Sequential edits to a minibinder against a cyanobacterial DUF3368 domain

One tyrosine stands apart at the site examined here: it is the only large aromatic residue on a target surface made mostly of aliphatic side chains, with acidic residues among them. The target was a DUF3368 domain-containing protein from Cyanobacteriota, possibly one domain of a longer chain. The binder was an 86-residue minibinder. Structures and outcomes alike were computed, and the effects on binding are best read as plausible estimates from a structure prediction model, not as measurements.

Target sequence: MIIVSDTSPINNLAAINHLHLLHQLYGTVLIPEAVYQELTDPNFPVAGATEVQTFDWIQTRAVSDRTLVEALSNELDIGEAEAIVLAVEIKAEVG
Starting design: MSEEEKLEKILRLIFEVLMEFIKKQEELDLDPNLKRMILAGVLGMILYYVLKGGETDYEKIRKEAMEEYERYVKIMKRVKEIIKAQ

The predicted pose of the binder on its target:
């Protein structure tokens, strides 16, 4: 099973050392590049930064539909916008 | 309150929130990947606040989780409209 995740579940679960629950529940976790950059920003160290760089079951993907990302970014931060669009793209590719 | 009693209340809160989301998700035509993404966020928030933060205001956590869910549902409906217009 595959899920797309935004920043919050990774940050919160890593902070309590339970990030592996996402692997156990879902298997592979995909994150968009914007979420990867948010988690690994050296100016704002947060829990989850090491894990997204080292865990092979957390994979980073580029989002193709940049027009849709831009439309959503008017109301959402870029990490949320990319996560939503990535989730839609994954279903279309698998479908 | 003992640690075992706190854990029992956390599990009950998680179960109640999950059941509420399952019912709401059955009534909405929402992408399953988004449903799972939101659910993972709610689980992480609840576990973080209780296990690390010691937060015991479960209604506050529940309300914030429901607000986040409703934000995504609204946005996803707009995403569907944009896609259909193309």
């Amino acid at each position: 099973m595959i899920i797309v995740s935004d920043t919050s579940p990774i940050n919160n679960l890593a902070a309590i050392n339970h990030l592996h629950l996402l692997h156990q529940l879902y298997g592979t976790v995909l994150i968009p590049e914007a979420v990867y950059q948010e988690l690994t920003d050296p100016n704002f160290p947060v829990a989850g930064a090491t894990e997204v760089q080292t865990f092979d079951w957390i994979q980073t993907r580029a989002v193709s539909d940049r027009t849709l990302v831009e439309a959503l970014s008017n109301e959402l931060d870029i990490g949320e916008a990319e996560a939503i669009v990535l989730a839609v793209e994954i279903k279309a590719e698998v479908g | 309150m003992s640690e075992e009693e706190k854990l029992e209340k956390i599990l009950r809160l998680i179960f109640e929130v999950l059941m509420e989301f399952i019912k709401k998700q059955e009534e909405l035509d929402l992408d399953p990947n988004l449903k799972r993404m939101i659910l993972a966020g709610v689980l992480g928030m609840i576990l973080y606040y209780v296990l690390k933060g010691g937060e015991t205001d479960y209604e506050k956590i529940r309300k914030e989780a429901m607000e986040e869910y409703e934000r995504y549902v609204k946005i996803m409906k707009r995403v569907k409209e944009i896609i259909k217009a193309q």

The tyrosine is the target's Y26. It lies near I3 on a strand, with P9 and L22 close by. The target's D6 and S8 adjoin this area, while L68, L72, I84 and A87 form a second greasy stretch bordered by E75 and E80. The starting design covered the site with its second and third helices. Each variant below carried its edits on the running best, which was at first the starting design.

1. The first variant carried V79L, on the third helix. V79 had packed against the target's L72 and I84. The modelled interface was essentially unchanged, and the starting design was retained. L79 touched L68 and L72 instead of I84, one greasy contact replacing another, which may be why little changed.

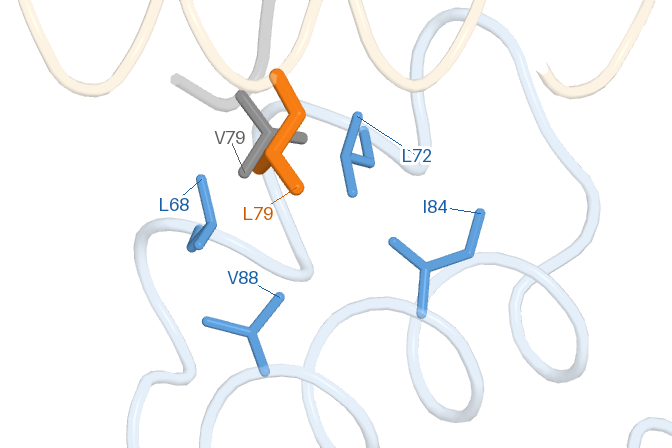
Close-up of V79L, with the old side chain in gray, the new one in orange and the target's L68, L72, I84 and V88 in blue. The close-ups each come from a single predicted structure, whose polar contacts are dashed; the discussion ignores those that don't recur across predictions.

2. The next edit, D31T, lay in the loop before the second helix, where D31 had only grazed the target's A87, V88 and K91. The variant was expected to bind about as well as the running best, which stayed in place. T31 made no lasting contact, although the binder's I82 now also met A71 and L72. An edge residue with so little contact probably had little to lose.

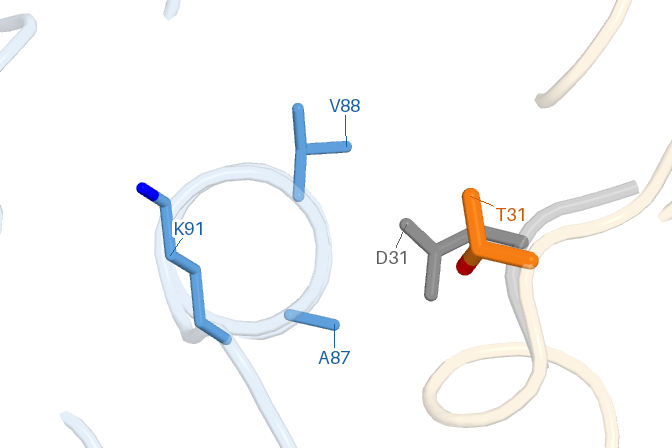
Close-up of D31T with the target's A87, V88 and K91.

3. D31G removed the side chain from the same loop position, again starting from marginal contacts with A87, V88 and K91. No clear difference was predicted, and the edit was not carried forward. G31 had no steady contact with the target. Elsewhere, the binder's I75 gained I84 while its L34 lost it, an exchange consistent with a level result.

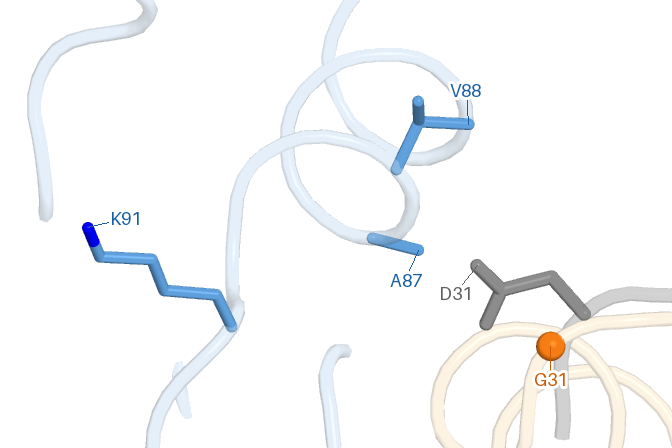
Close-up of D31G with the target's A87, V88 and K91.

4. Y72N was placed on the third helix, where Y72 had hydrogen-bonded to the target's D6. The modelled interface held at about the same level, and the starting design remained the running best. N72 made no steady contact, and the salt bridge from the binder's R71 to E80 also disappeared. The contacts alone do not explain why these losses cost so little.

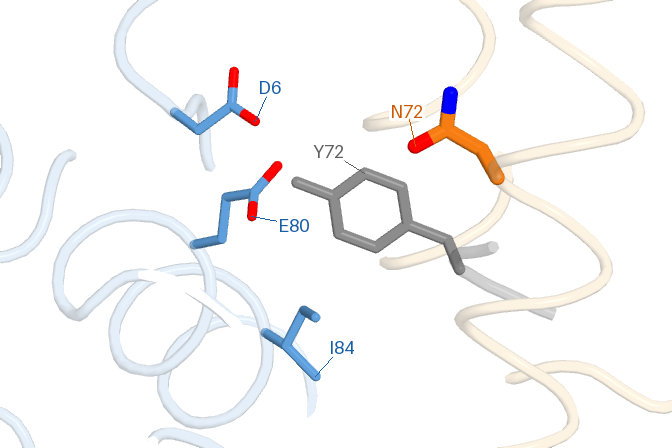
Close-up of Y72N with the target's D6, E80 and I84.

5. Y48F changed a second-helix residue that had packed on the target's N12 and A15. The variant was expected to be neither a stronger nor a weaker binder, and it was set aside. F48 kept both contacts. The aromatic ring seemed sufficient here, with the tyrosine's hydroxyl adding little.

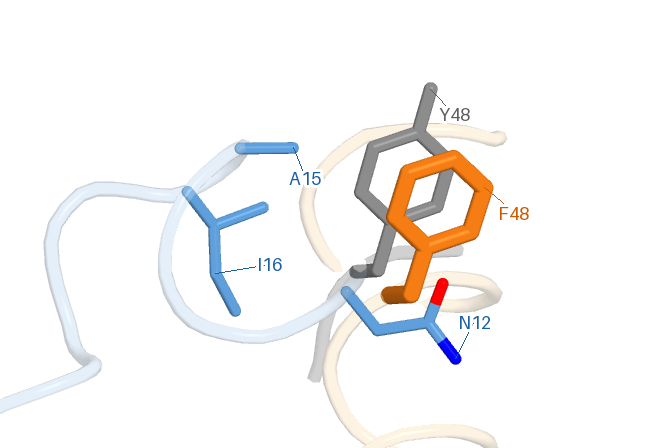
Close-up of Y48F with the target's N12, A15 and I16.

6. R78E reversed the charge of a third-helix residue that had formed a salt bridge with the target's E75. The prediction hardly moved, and the running best was kept. E78 now sat near E75 with the same negative charge. That would normally be unfavorable, so the contacts do not account for the result.

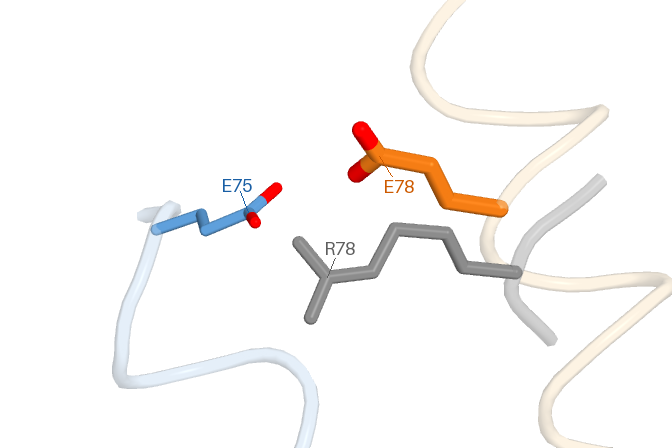
Close-up of R78E with the target's E75.

7. A40D and I82V were made together, on the second and third helices. A40 had lightly touched the target's P9, L22 and Y26, while I82 had packed on L68. The modelled interface deteriorated, and the edits were dropped. Neither new side chain was placed with confidence. A charged aspartate would be expected to suit the greasy surroundings of Y26 poorly, but the two effects cannot be separated.

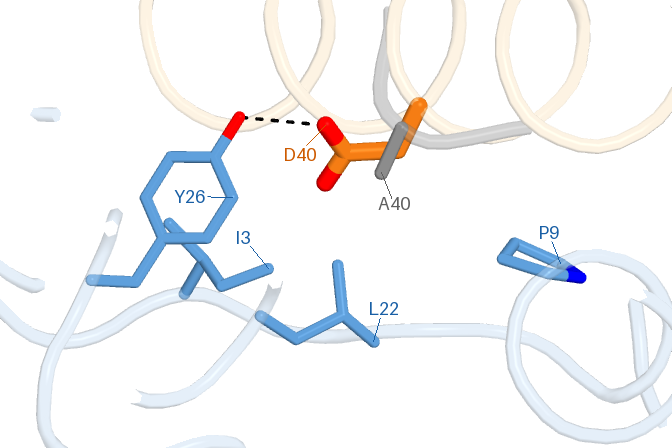
Close-up of A40D with the target's I3, P9, L22 and Y26.

8. Y48Q returned to the second-helix tyrosine that packed on N12 and A15. This variant was expected to be a weaker binder, and the starting design stayed in place. The model gave Q48 no reliable position. Loss of the aromatic ring is the likely reason, since phenylalanine had been tolerated at this position.

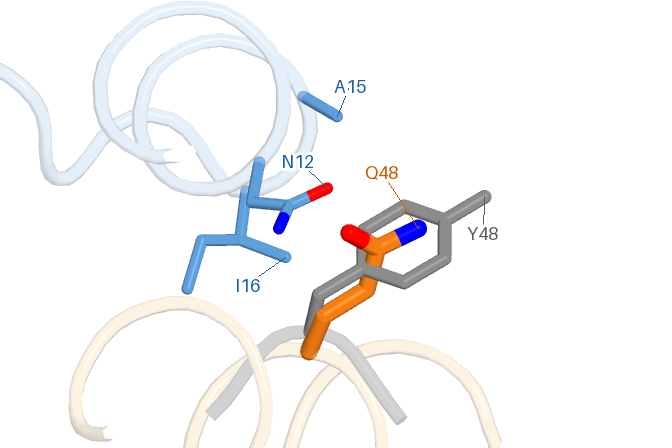
Close-up of Y48Q with the target's N12, A15 and I16.

9. D31R/R78K/I82Q combined a loop edit with two on the third helix. D31 had grazed A87, V88 and K91, R78 had bridged to E75, and I82 had packed on L68. Overall, the prediction was level with the running best, which did not change. The side chain of R31 hydrogen-bonded to the backbone of V88, K78 kept the salt bridge to E75, and Q82 still met L68. The preserved contacts may explain the small effect.

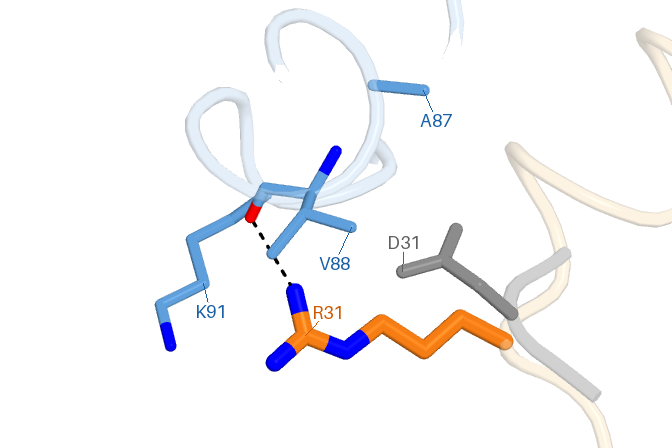
Close-up of D31R with the target's A87, V88 and K91.

10. D31E/R71Q paired the same loop position with R71, a third-helix residue that had formed a salt bridge with E80. Expected binding was again much the same, and neither edit was kept. E31 and Q71 both lacked steady contacts, and the binder's R36 and M37 lost Y26 and V4, respectively. The R71 salt bridge was apparently not essential, though the paired edits leave some doubt.

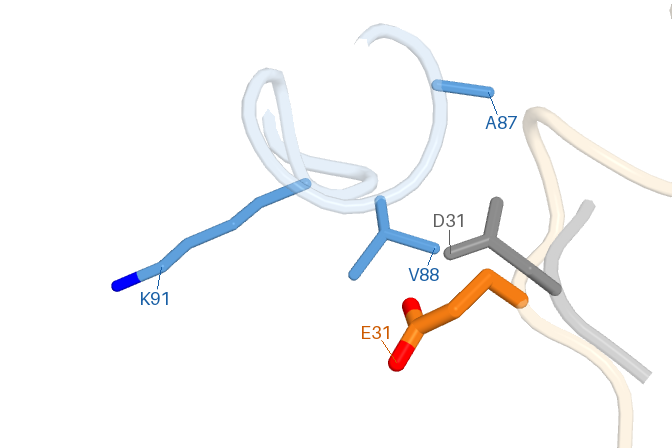
Close-up of D31E with the target's A87, V88 and K91.

11. I82H was a single edit on the third helix, at the isoleucine that had packed on L68. The modelled interface improved, and this variant became the running best. H82 kept L68 and added T67, while I75 gained I84. A ring with polar character may suit a patch that pairs a threonine with a leucine.

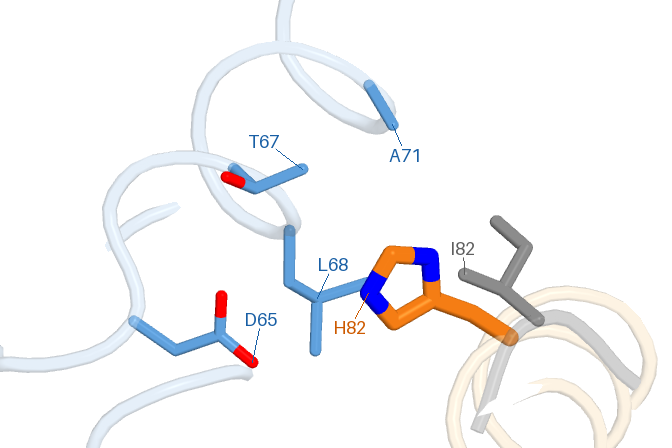
Close-up of I82H with the target's D65, T67, L68 and A71.

12. R36M/M45I altered two second-helix residues. R36 had packed on M1 and I3, with its side chain hydrogen-bonded to the backbone of I2, while M45 had only brushed N12. The variant was expected to be a weaker binder, so the I82H design was retained. M36 kept M1 and I3 and reached Y26, and I45 still only brushed N12. N33, however, lost its packing on A87 and I90, which may have contributed to the decline.

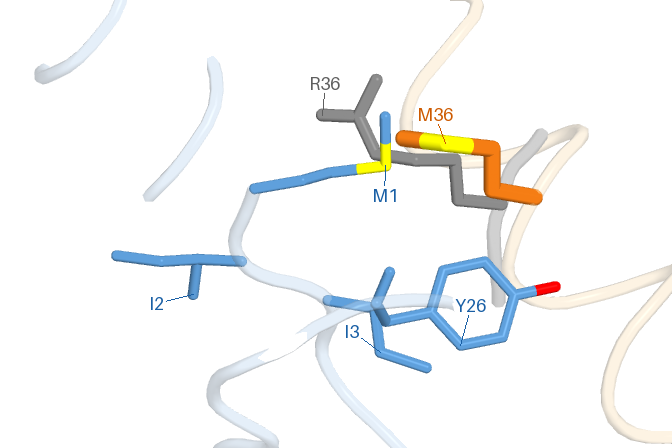
Close-up of R36M with the target's M1, I2, I3 and Y26.

13. G41F put a large ring on the second helix where G41 had skimmed the target's P9. The modelled interface deteriorated, and the edit was discarded. F41 did pack on S8 and P9, but I75 lost I84 and H82 lost T67. The added bulk may have disturbed the fit elsewhere.

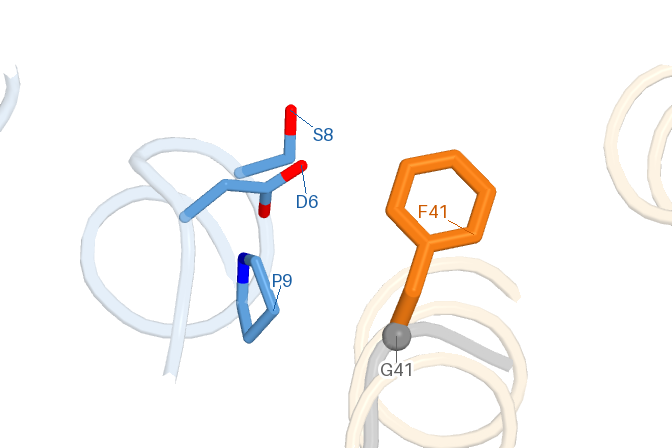
Close-up of G41F with the target's D6, S8 and P9.

14. M37F enlarged a second-helix residue that had packed on V4, A83 and I84. Weaker binding was predicted, and the running best was unchanged. F37 kept those contacts and added S5 and D6, yet N33 lost both its packing on A87 and its hydrogen bond to that residue's backbone. The larger ring probably gained its contacts at its neighbor's expense.

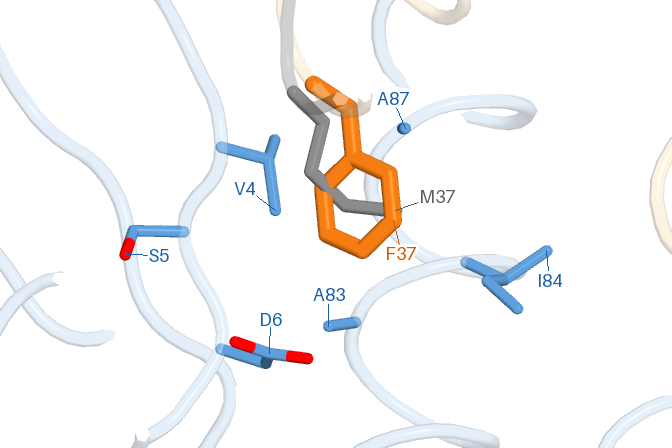
Close-up of M37F with the target's V4, S5, D6, A83, I84 and A87.

15. N33W/M37L changed two neighboring contact residues on the second helix. The side chain of N33 had hydrogen-bonded to the backbone of A87 and I90, and M37 had packed on V4, A83 and I84. The variant was expected to be a far weaker binder and was rejected. Neither replacement was placed with confidence. Tryptophan lacks asparagine's amide group, a plausible part of the loss, although M37L may also have contributed.

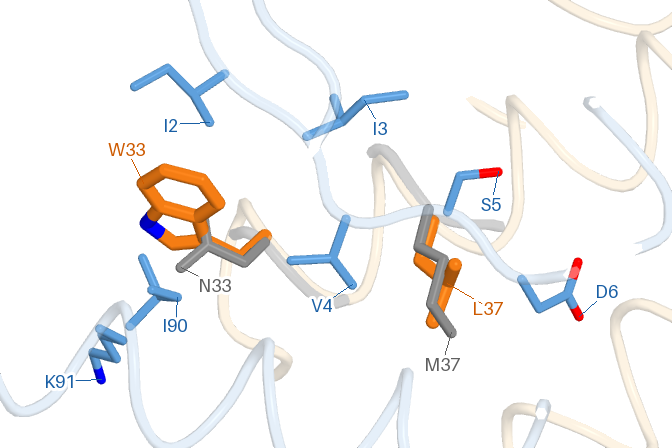
Close-up of N33W and M37L with the target's I2, I3, V4, S5, D6, I90 and K91.

16. A40I/Y72R/V79A joined one second-helix edit to two on the third. A40 had lightly touched I3, P9, L22 and Y26, Y72 had packed on I84, and V79 on L72. The modelled interface improved, and all three edits were carried forward. I40 packed on I3, S5, P9, L22 and Y26; R72 formed a salt bridge with D6 and a hydrogen bond to S8; A79 met L72 and I84. Added greasy contact and paired opposite charges both fit the gain, but their shares are unknown.

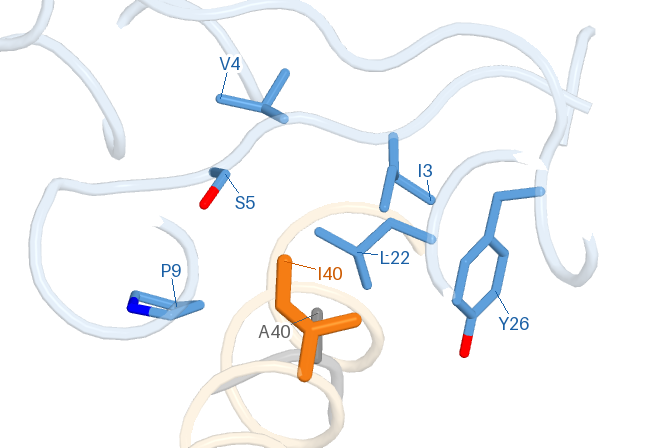
Close-up of A40I with the target's I3, V4, S5, P9, L22 and Y26.

17. I83A shortened a third-helix residue that had packed on L68 and V88. The variant was expected to be a weaker binder, and the design from the preceding trial was kept. A83 retained only a slight touch on L68. The smaller side chain probably left too little hydrophobic contact.

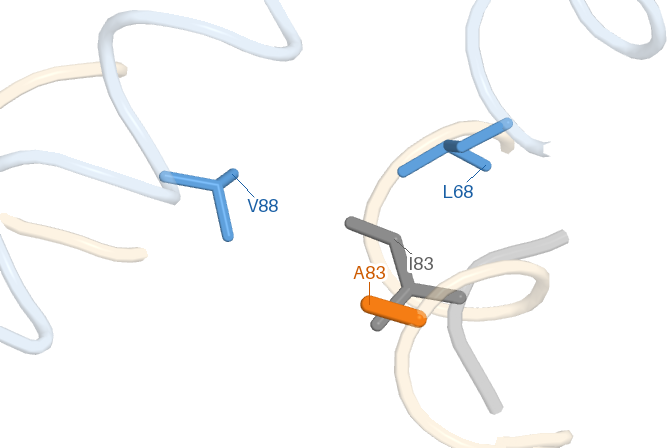
Close-up of I83A with the target's L68 and V88.

18. M45Y revisited the second-helix methionine that had only brushed N12. The modelled interface improved, and the edit was adopted into the running best. Y45 touched N12 no more than before, while R71 lost its salt bridge with E80 and A79 lost L72. The contacts do not explain the gain.

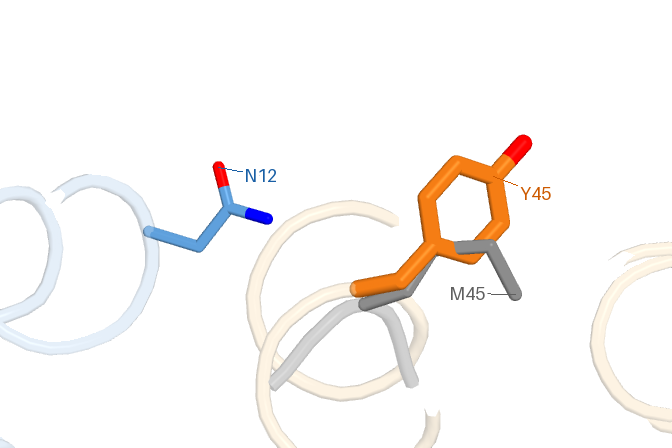
Close-up of M45Y with the target's N12.

19. R36I/H82I changed one residue on each of the two contacting helices. R36 had packed on I3, while H82 had packed on L72 and E75 and hydrogen-bonded to E75. The pair was expected to make a stronger binder and became the running best, restoring the original isoleucine at position 82. I36 packed on I3 and Y26, and I82 on A71, L72 and E75. Extra hydrophobic contact is a likely reason, though the edits were not tested apart.

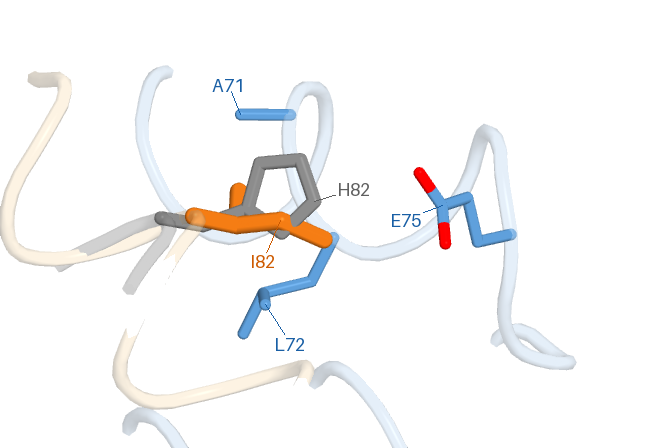
Close-up of H82I with the target's A71, L72 and E75.

This last variant was the best design overall and was expected to be a far stronger binder than the starting design. It differed from the start by R36I, A40I, M45Y, Y72R and V79A.

Final design: MSEEEKLEKILRLIFEVLMEFIKKQEELDLDPNLKIMILIGVLGYILYYVLKGGETDYEKIRKEAMEEYERRVKIMKRAKEIIKAQ

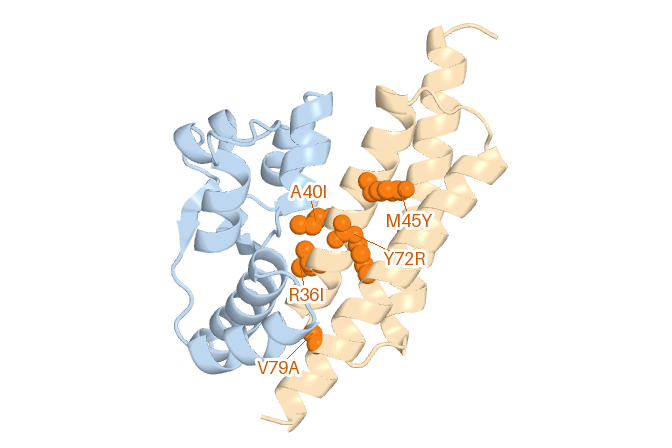
The whole final complex, with the target in pale blue, the binder in pale orange and the side chains that differ from the start shown as orange spheres.

Taken together, the predictions favor a binder that meets the target's I3, P9, L22 and Y26 with branched aliphatic side chains. Isoleucines at binder positions 36 and 40 filled this role, though each arrived alongside other edits. Aspartate at 40 appeared in a variant that declined. Near D6 and S8, arginine at 72 offered suitable charge and polarity, again as part of a joint gain.

Position 48 favored an aromatic ring, with or without a hydroxyl, over glutamine. Isoleucine at 83 was preferred to alanine against L68 and V88. N33 is best kept for its hydrogen bonding to the target backbone, and M37 for its fit beside V4 and A83; phenylalanine at 37 weakened the prediction, as did bulk at G41. Position 82 was less strict: histidine helped in the original setting, yet isoleucine returned in the best design.

The loop residue at 31 tolerated every change tried, and charge at 78 mattered little in the predictions, so neither looks like a main source of improvement. Tyrosine at 45 was favored for reasons the contacts do not show. More broadly, a new contact was no guarantee of a better interface: large side chains that disturbed established neighbors were predicted to cost more than they gained.